# Antibody Fv variants against ThiS

The target is the thiamine biosynthesis protein ThiS from Chloracidobacterium.

Target sequence: MEITINGEKRALPGHLTLAELLAELGLTDLRRVAVERNGALAPRDQWGKLQLADGDQLEIVHFVGGG

Starting Fv, numbered sequentially along each chain: VH: QVQLQESGPGLVKPSETLSLTCTVSGGSILKGIYLWGWIRQPPGKGLEWIGSIIVLFGTFYNPSLKSRVTISVDTSKNQFSLKMNSMTAADTAVYYCARERYYRRSPDFGYHEFIFDYWGQGTLVTVSS VL: QSALTQPPSVSGAPGQRVAISCTGSSANIGGGLLVHWYQQLPRTAPKLLIYGSSNRASGVPDRFSGSQSGTSASLVITGLQPEDEADYFCQSEDESLDANVFGTGTKVTVL

Backbone model:
Amino acid sequence: MEITINGEKRALPGHLTLAELLAELGLTDLRRVAVERNGALAPRDQWGKLQLADGDQLEIVHFVGGG
Amino acid sequence: QVQLQESGPGLVKPSETLSLTCTVSGGSILKGIYLWGWIRQPPGKGLEWIGSIIVLFGTFYNPSLKSRVTISVDTSKNQFSLKMNSMTAADTAVYYCARERYYRRSPDFGYHEFIFDYWGQGTLVTVSS
Amino acid sequence: QSALTQPPSVSGAPGQRVAISCTGSSANIGGGLLVHWYQQLPRTAPKLLIYGSSNRASGVPDRFSGSQSGTSASLVITGLQPEDEADYFCQSEDESLDANVFGTGTKVTVL
Repeated sequence: MEITINGEKRALPGHLTLAELLAELGLTDLRRVAVERNGALAPRDQWGKLQLADGDQLEIVHFVGGG
Repeated sequence: QVQLQESGPGLVKPSETLSLTCTVSGGSILKGIYLWGWIRQPPGKGLEWIGSIIVLFGTFYNPSLKSRVTISVDTSKNQFSLKMNSMTAADTAVYYCARERYYRRSPDFGYHEFIFDYWGQGTLVTVSS
Repeated sequence: QSALTQPPSVSGAPGQRVAISCTGSSANIGGGLLVHWYQQLPRTAPKLLIYGSSNRASGVPDRFSGSQSGTSASLVITGLQPEDEADYFCQSEDESLDANVFGTGTKVTVL
């Protein structure tokens, strides 16, 4: 399947959840990661259940700053 | 384009709670990865970041103010708000709301930095008896 | 102690060059975090001027430029104009504070 991540198209070798994609991208401190999928914020508790689909558009932002 | 407007009382008594609201127009606070922040400036002095909120992800506060500050959103009104307890004369300032966008999108998902790209016009809050 | 320190004021005649320093530490500029600059004209809100150390925001004239090296950053204004009379603030994120920090501010006076 093909999805867009931060404005760049990527071919994925199979079906992935959002959580699995984030692990494949090497993001290790997920407390400082925000994700928008198809124009809507994807809360952290949905990442493990959210099955990525062909044509999905993701914005993945890693930020500094504590909360 | 996105516009921000502060509203709230201009006068607060010592020890009371300040409540300010920022109304966002020209765009939804639920769309995009933005921080929505509050910054203040005592008259004739510099800028102090108070805190920011990412809708659905959390809040970030200046550690010097964290014990008495709460930032919240009302998505149905496209607004975010500042509550600051225990006001003193030292809290007299112009209060700004602002949007932060990230810049530099990284394919390897390294660090993204945020910049204050839109500001409200500011509202003066005076703390006096 | 401010995390980012600027001179309180600088001045120059029209057409001259002025430079504003922003001095930080290893927790911010020295740790690779970028410096951003805001212009505040009298009695107005701040406005983004320079971001990511050296990128001009939309509509900002070429006479404004920024750079950073080590633990410090610099904003340079060449061809100084009367309308450049304003306060200028640097800003960075700070990893030890987990906070946004603004510099102490510099008033530019056009003589």

All structures and effects on binding are computed rather than measured, and may be mistaken.

## VH Ile33 to threonine, VL Asp98 to proline

This variant has threonine in place of VH Ile33 and proline in place of VL Asp98. The isoleucine lies against target Ala34, Val35, Glu36, Glu59 and Val61, and the aspartate against target Gly65. In silico the variant is level with the starting design, which remains the parent sequence.

VH Thr33 keeps only target Glu36, while the proline still meets Gly65. New contacts elsewhere, including VH Leu35 with target Phe63, may offset the loss.

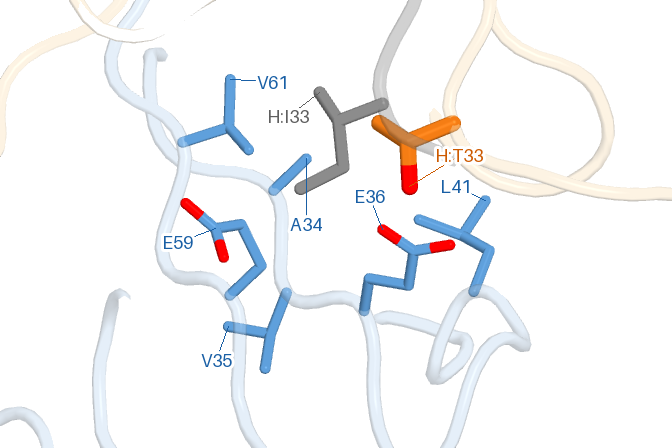
Threonine (orange) in place of VH Ile33 (gray), with target residues including Ala34, Glu36 and Val61 in blue. Each close-up shows one of several predicted models, with close polar atoms joined by dashes; the text goes by what most predictions agree on, which may be fewer bonds.

## VH Ser106 to threonine, VH Phe114 to methionine

Threonine goes in place of VH Ser106, which grazes target Asn6, and methionine in place of VH Phe114, which rests on target Val61 and Phe63. Computed performance hardly moves, and neither is kept.

The threonine has no stable contact, and the methionine retains only Phe63. A long, flexible hydrophobic side chain may be an adequate stand-in for the ring.

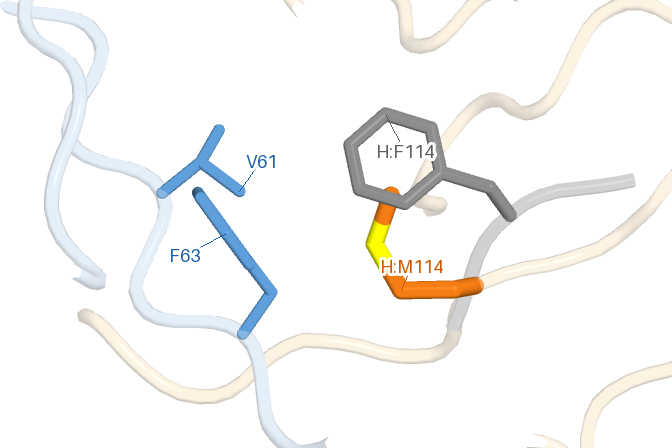
Methionine in place of VH Phe114, with target Val61 and Phe63.

## VH Tyr102 to glutamate

VH Tyr102 hydrogen-bonds to target Glu59 and leans on Val61. With glutamate in its place, the variant underperforms the parent sequence in silico and is dropped.

No reliable pose emerges, so the new contacts are unknown. A plausible cause is that a negative charge replaces a hydrogen-bond donor beside the acidic Glu59.

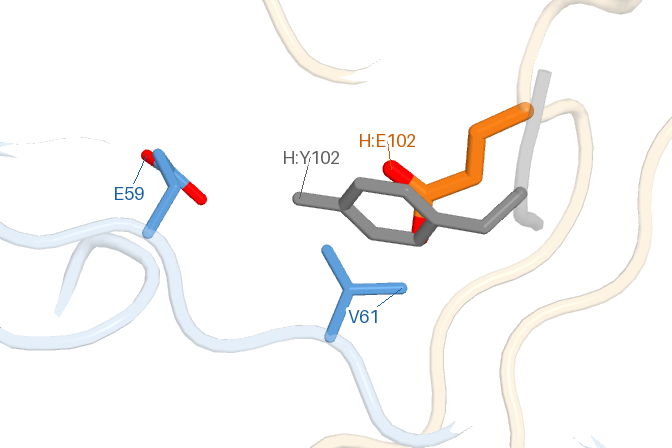
Glutamate in place of VH Tyr102, with target Glu59 and Val61.

## VH Phe60 to tyrosine, VH Arg105 to proline

The substitutions are tyrosine in place of VH Phe60, which contacts target Phe63, Gly66 and Gly67, and proline in place of VH Arg105, which has no lasting target contact. The pair outperforms the parent sequence in silico, and both are carried forward.

The tyrosine keeps the ring's contacts and adds a hydrogen bond to the backbone of target Arg31. The proline stays off the target, and VH Phe109 loses target Ile5, Arg10 and Leu25. The added hydroxyl or a stiffer CDR-H3 could be responsible; this variant cannot separate them.

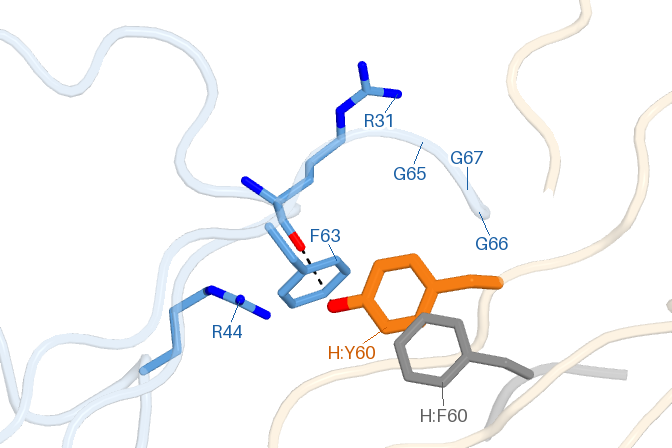
Tyrosine in place of VH Phe60, with target residues including Arg31, Phe63, Gly66 and Gly67.

## VH Phe57 to alanine

Alanine stands in place of VH Phe57, which touches target Ala34, Leu41, Ala42, Pro43 and Trp47 and hydrogen-bonds through its backbone to Arg44. The computed result is about even, so phenylalanine stays.

Only the backbone bond survives. The contacts do not explain why losing so much packing costs so little.

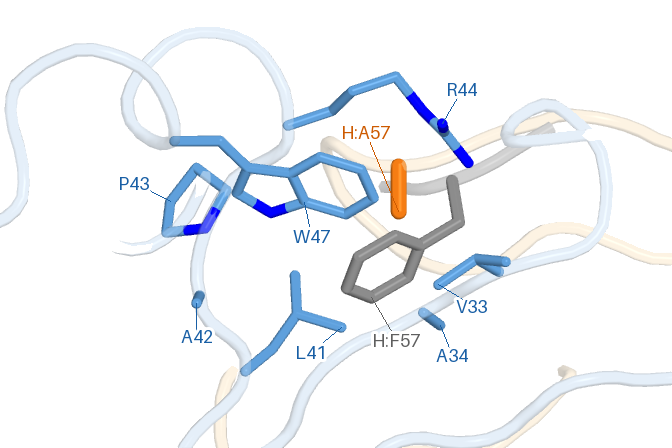
Alanine in place of VH Phe57, with target residues including Ala34, Leu41, Arg44 and Trp47.

## VH Arg104 to threonine, VH Gly110 to glutamine

This variant puts threonine in place of VH Arg104 and glutamine in place of VH Gly110. The old residues only brush target Asn6 and His62, respectively. It matches the parent sequence in silico and is set aside.

The threonine finds no steady partner. The glutamine hydrogen-bonds to the backbone of target Leu25 and, through its own backbone, to His62, while VH Tyr111 loses His62. The new bonds may merely repay the cost of taking polar groups out of water.

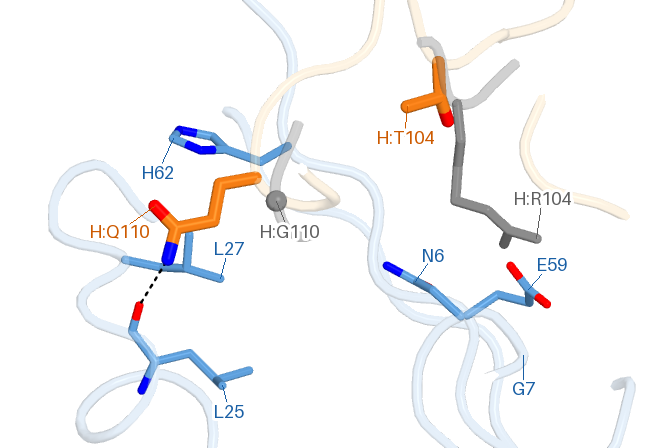
Glutamine in place of VH Gly110 and threonine in place of VH Arg104, with target residues including Asn6, Leu25 and His62.

## VH Tyr60 to asparagine, VH Phe114 to tyrosine

Asparagine comes in place of VH Tyr60, which bonds to target Arg31 and covers Phe63, Gly66 and Gly67. Tyrosine comes in place of VH Phe114, which sits on target Val61 and Phe63. In silico the combination underperforms, and the parent sequence stands.

The asparagine reaches only target Gly65, and the new tyrosine only Phe63. Losing the ring and its bond at VH 60 is a likely cost, though a hydroxyl on the hydrophobic patch may also hurt.

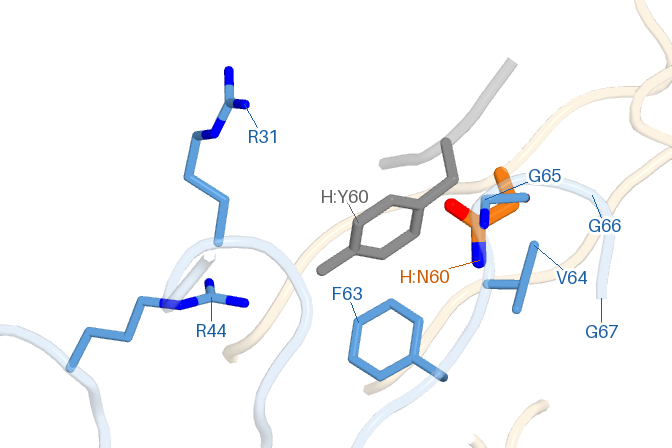
Asparagine in place of VH Tyr60, with target residues including Arg31, Phe63 and Gly65.

## VH Leu56 to glutamine

VH Leu56 lies against target Leu41. Glutamine in its place makes no appreciable difference in silico and is not retained.

The glutamine has no settled contact, and neighbouring VH Phe57 loses its bond to target Arg44. VH Ile33 picks up target Leu41 and VH Tyr102 bonds to target Glu36, which may compensate.

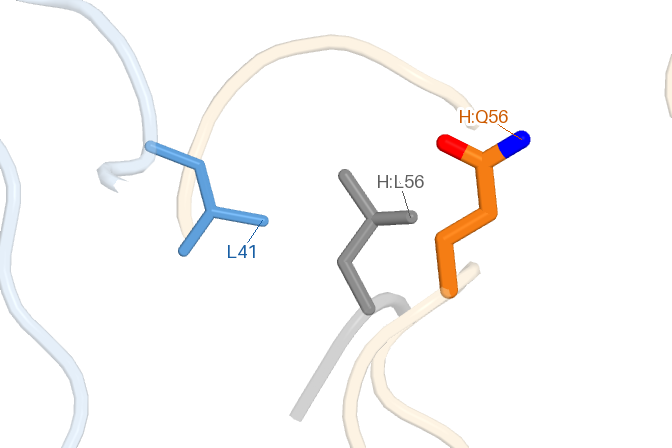
Glutamine in place of VH Leu56, with target Leu41.

## VH Leu30 to threonine, VH Leu56 to tyrosine

Here threonine is in place of VH Leu30, which skims target Leu41, and tyrosine is in place of VH Leu56, which presses on the same residue. The variant outperforms in silico and becomes the parent sequence.

The threonine remains peripheral. The tyrosine spans target Leu41 and Pro43, and its backbone hydrogen-bonds to that of Arg44. Aromatic rings stack well on proline, which suggests a reason, although neither substitution is tested alone.

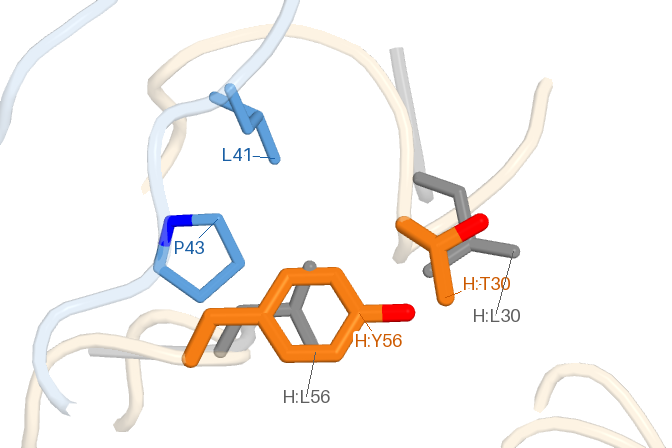
Tyrosine in place of VH Leu56 and threonine in place of VH Leu30, with target Leu41 and Pro43.

## VH Phe57 to leucine, VH Phe114 to tyrosine

Leucine in place of VH Phe57 is paired with tyrosine in place of VH Phe114. The first ring nestles among target Ala34, Val35, Leu41, Ala42, Pro43 and Trp47, and the second meets Val61 and Phe63. The variant underperforms by a wide margin in silico and is discarded.

The leucine touches target Ala34, Arg44 and Trp47 and keeps its backbone bond, while the tyrosine retains both partners. Reduced packing is a doubtful explanation alone, since alanine at VH 57 is tolerated in an earlier parent sequence. Both variants with VH Tyr114 underperform, hinting at a cost for burying its hydroxyl, but neither isolates it.

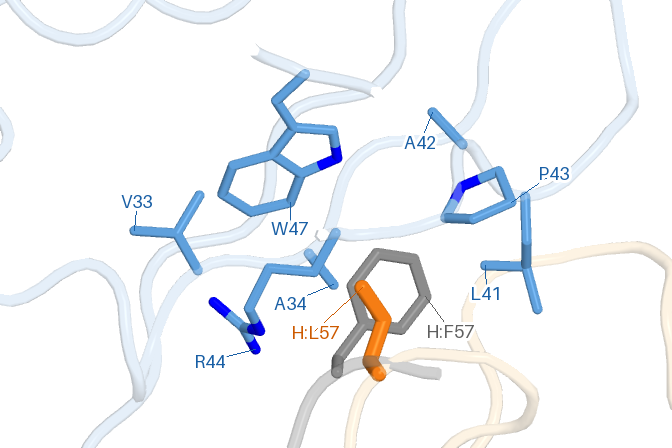
Leucine in place of VH Phe57, with target residues including Ala34, Pro43, Arg44 and Trp47.

## VH Tyr61 to valine

Valine is tried in place of VH Tyr61, which makes no persistent target contact. This substitution underperforms in silico, so tyrosine is kept.

The valine is also off the target, yet VH Tyr56 loses its backbone bond to target Arg44, and VH Phe57 loses target Ala42 and Pro43. VH Tyr61 probably helps hold CDR-H2 in shape.

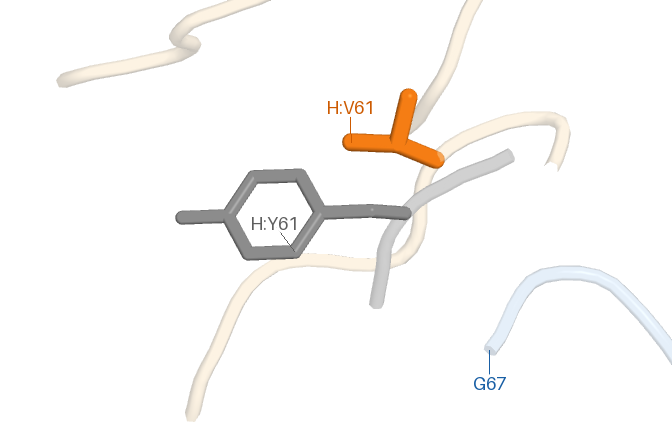
Valine in place of VH Tyr61, with target Gly67.

## VH Tyr60 to phenylalanine

Phenylalanine returns in place of VH Tyr60, which bonds to the target Arg31 backbone and touches Phe63 and Gly67. In silico the reversion underperforms the parent sequence and is not adopted.

The ring contacts target Phe63, Gly66 and Gly67, but the Arg31 bond is gone, as is the bond from VH Tyr56 to target Arg44. Only the hydroxyl differs, so it matters here, presumably by anchoring the loop.

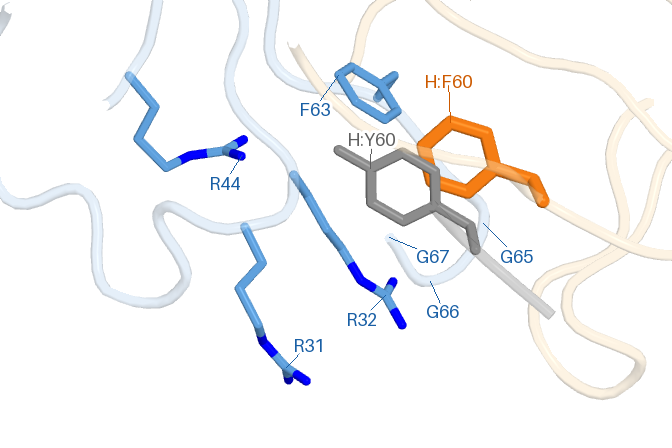
Phenylalanine in place of VH Tyr60, with target residues including Arg31, Phe63 and Gly67.

## VH Phe114 to valine

VH Phe114 covers target Val61 and Phe63. A variant with valine in its place underperforms in silico, leaving the parent sequence unchanged.

Valine reaches only Phe63, and despite some gains elsewhere, VH Tyr56 again loses its bond to target Arg44. Methionine also misses Val61 without an evident penalty, so the short, branched valine may simply fill too little space.

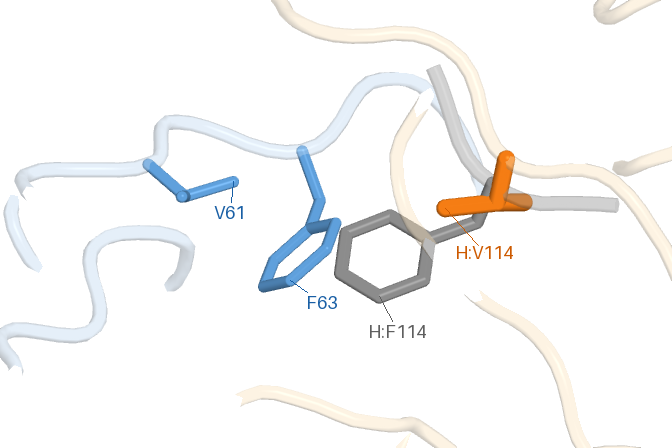
Valine in place of VH Phe114, with target Val61 and Phe63.

## VH Arg104 to asparagine, VL Glu93 to tyrosine

Asparagine goes in place of VH Arg104, which hydrogen-bonds to the target Asn6 backbone, and tyrosine in place of VL Glu93, which scarcely reaches target Val64 and Gly65. The variant ties with the parent sequence in silico and goes no further.

The asparagine loses hold of the target. The tyrosine settles on Val64 and Gly65, and VH His112 gains a backbone bond with target Val64. Gain and loss may cancel, or both may be small.

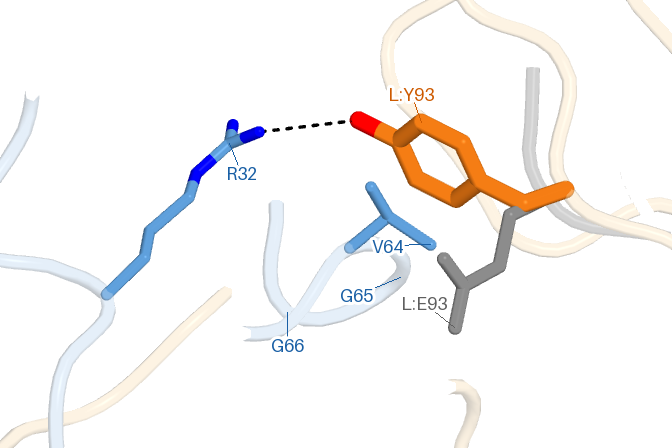
Tyrosine in place of VL Glu93, with target Arg32, Val64, Gly65 and Gly66.

## VH Ile54 to valine

This variant has valine in place of VH Ile54, which is in marginal contact with target Ala34. It underperforms heavily in silico, and isoleucine stays.

The valine meets target Phe63, but VH Trp49 loses target Gly66, VH Tyr56 its bond to target Arg44, and VH Phe57 its contact with target Pro43. Removing a single methylene seems to change how CDR-H2 sits, though the contacts only partly explain so large an effect.

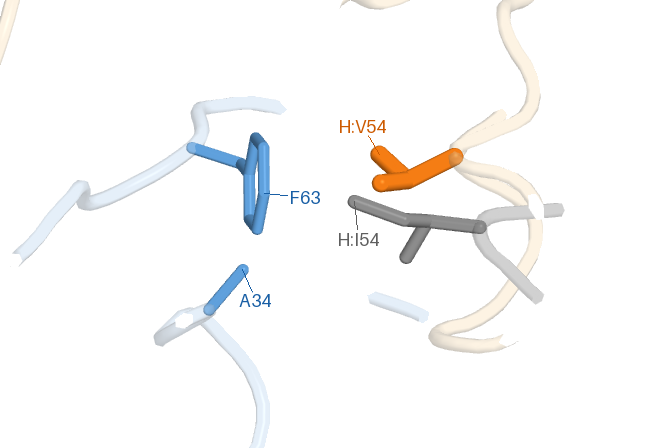
Valine in place of VH Ile54, with target Ala34 and Phe63.

## VH Gly32 to asparagine

Asparagine is put in place of VH Gly32, which lightly touches target Glu36 and Leu41. Performance in silico is essentially unchanged, and glycine remains.

The asparagine hydrogen-bonds to target Glu36 and the Gly39 backbone, and its VH neighbours gain backbone bonds too. These polar groups may be just as well satisfied by water.

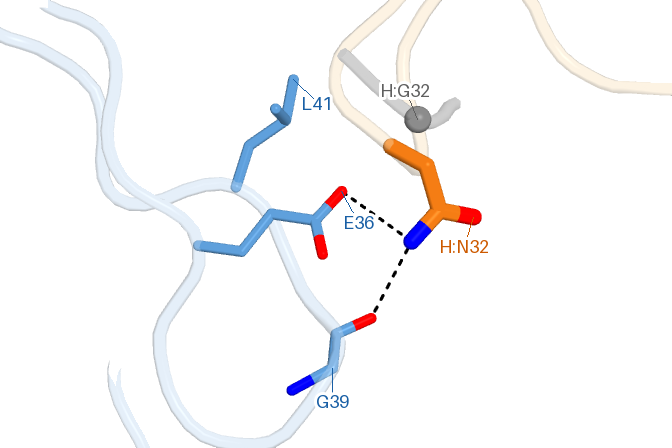
Asparagine in place of VH Gly32, with target Glu36, Gly39 and Leu41.

## VL Glu93 to isoleucine

Isoleucine stands in place of VL Glu93, which only grazes target Val64 and Gly65. In silico this variant far outperforms the parent sequence and succeeds it.

The isoleucine fits against both residues. VH His112 gains contact with target Phe63 and a backbone bond with Val64, and VH Tyr102 bonds to target Glu59. Exchanging a charge for a hydrocarbon beside Val64 probably makes burial easier. Tyrosine makes similar contacts without a gain, so either isoleucine's compact shape matters or the accompanying VH Asn104 masks a benefit in that variant.

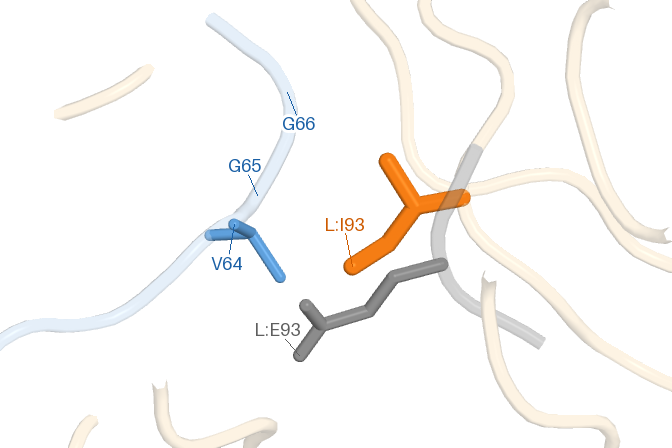
Isoleucine in place of VL Glu93, with target Val64, Gly65 and Gly66.

## VH Phe109 to histidine

Histidine goes in place of VH Phe109, which now has no consistent target contact. The variant performs on a par with the parent sequence in silico and is not kept.

Histidine does not engage the target either, suggesting that this position contributes little in the current pose.

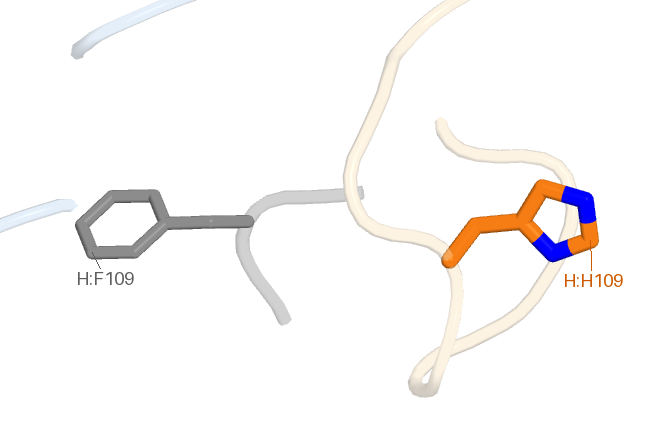
Histidine in place of VH Phe109, with the old binder laid onto the new pose and no target residue near enough to draw.

## What the predictions favor against ThiS

The best design overall: VH: QVQLQESGPGLVKPSETLSLTCTVSGGSITKGIYLWGWIRQPPGKGLEWIGSIIVYFGTYYNPSLKSRVTISVDTSKNQFSLKMNSMTAADTAVYYCARERYYRPSPDFGYHEFIFDYWGQGTLVTVSS VL: QSALTQPPSVSGAPGQRVAISCTGSSANIGGGLLVHWYQQLPRTAPKLLIYGSSNRASGVPDRFSGSQSGTSASLVITGLQPEDEADYFCQSIDESLDANVFGTGTKVTVL

It carries VH Thr30, Tyr56, Tyr60 and Pro105 with VL Ile93. It far outperforms the starting design in silico, and its interface is predicted with confidence.

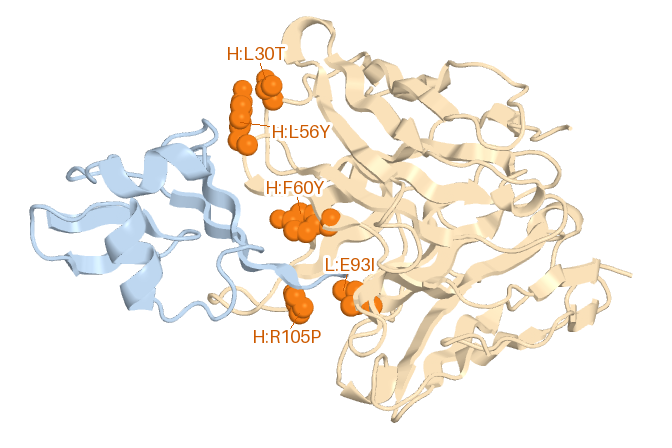
The final complex, with the target pale blue, the binder pale orange and side chains that differ from the start as orange spheres.

The predictions favor hydrophobic cover along the target strand from Val61 to Val64. That means a large nonpolar residue at VH 114 and isoleucine at VL 93, with VH His112 pairing backbone to backbone with target His62 and Val64. Tyrosine suits VH 60 and VH 102, where it combines packing with hydrogen bonds to the target Arg31 backbone and Glu59, respectively.

On the patch around target Leu41 and Pro43, the favored design sets VH Tyr56 and Phe57, both bonding through their backbones to target Arg44, although the Phe57 ring is dispensable in an earlier parent sequence. VH Ile54 and Tyr61 appear to support this loop and are worth preserving despite little direct contact.

The predictions disfavor an acid at VH 102, losing the hydroxyl at VH 60, valine at VH 54, 61 or 114, and possibly tyrosine at VH 114. Extra hydrogen bonds from amides at VH 32 or VH 110 bring no evident gain in predicted binding.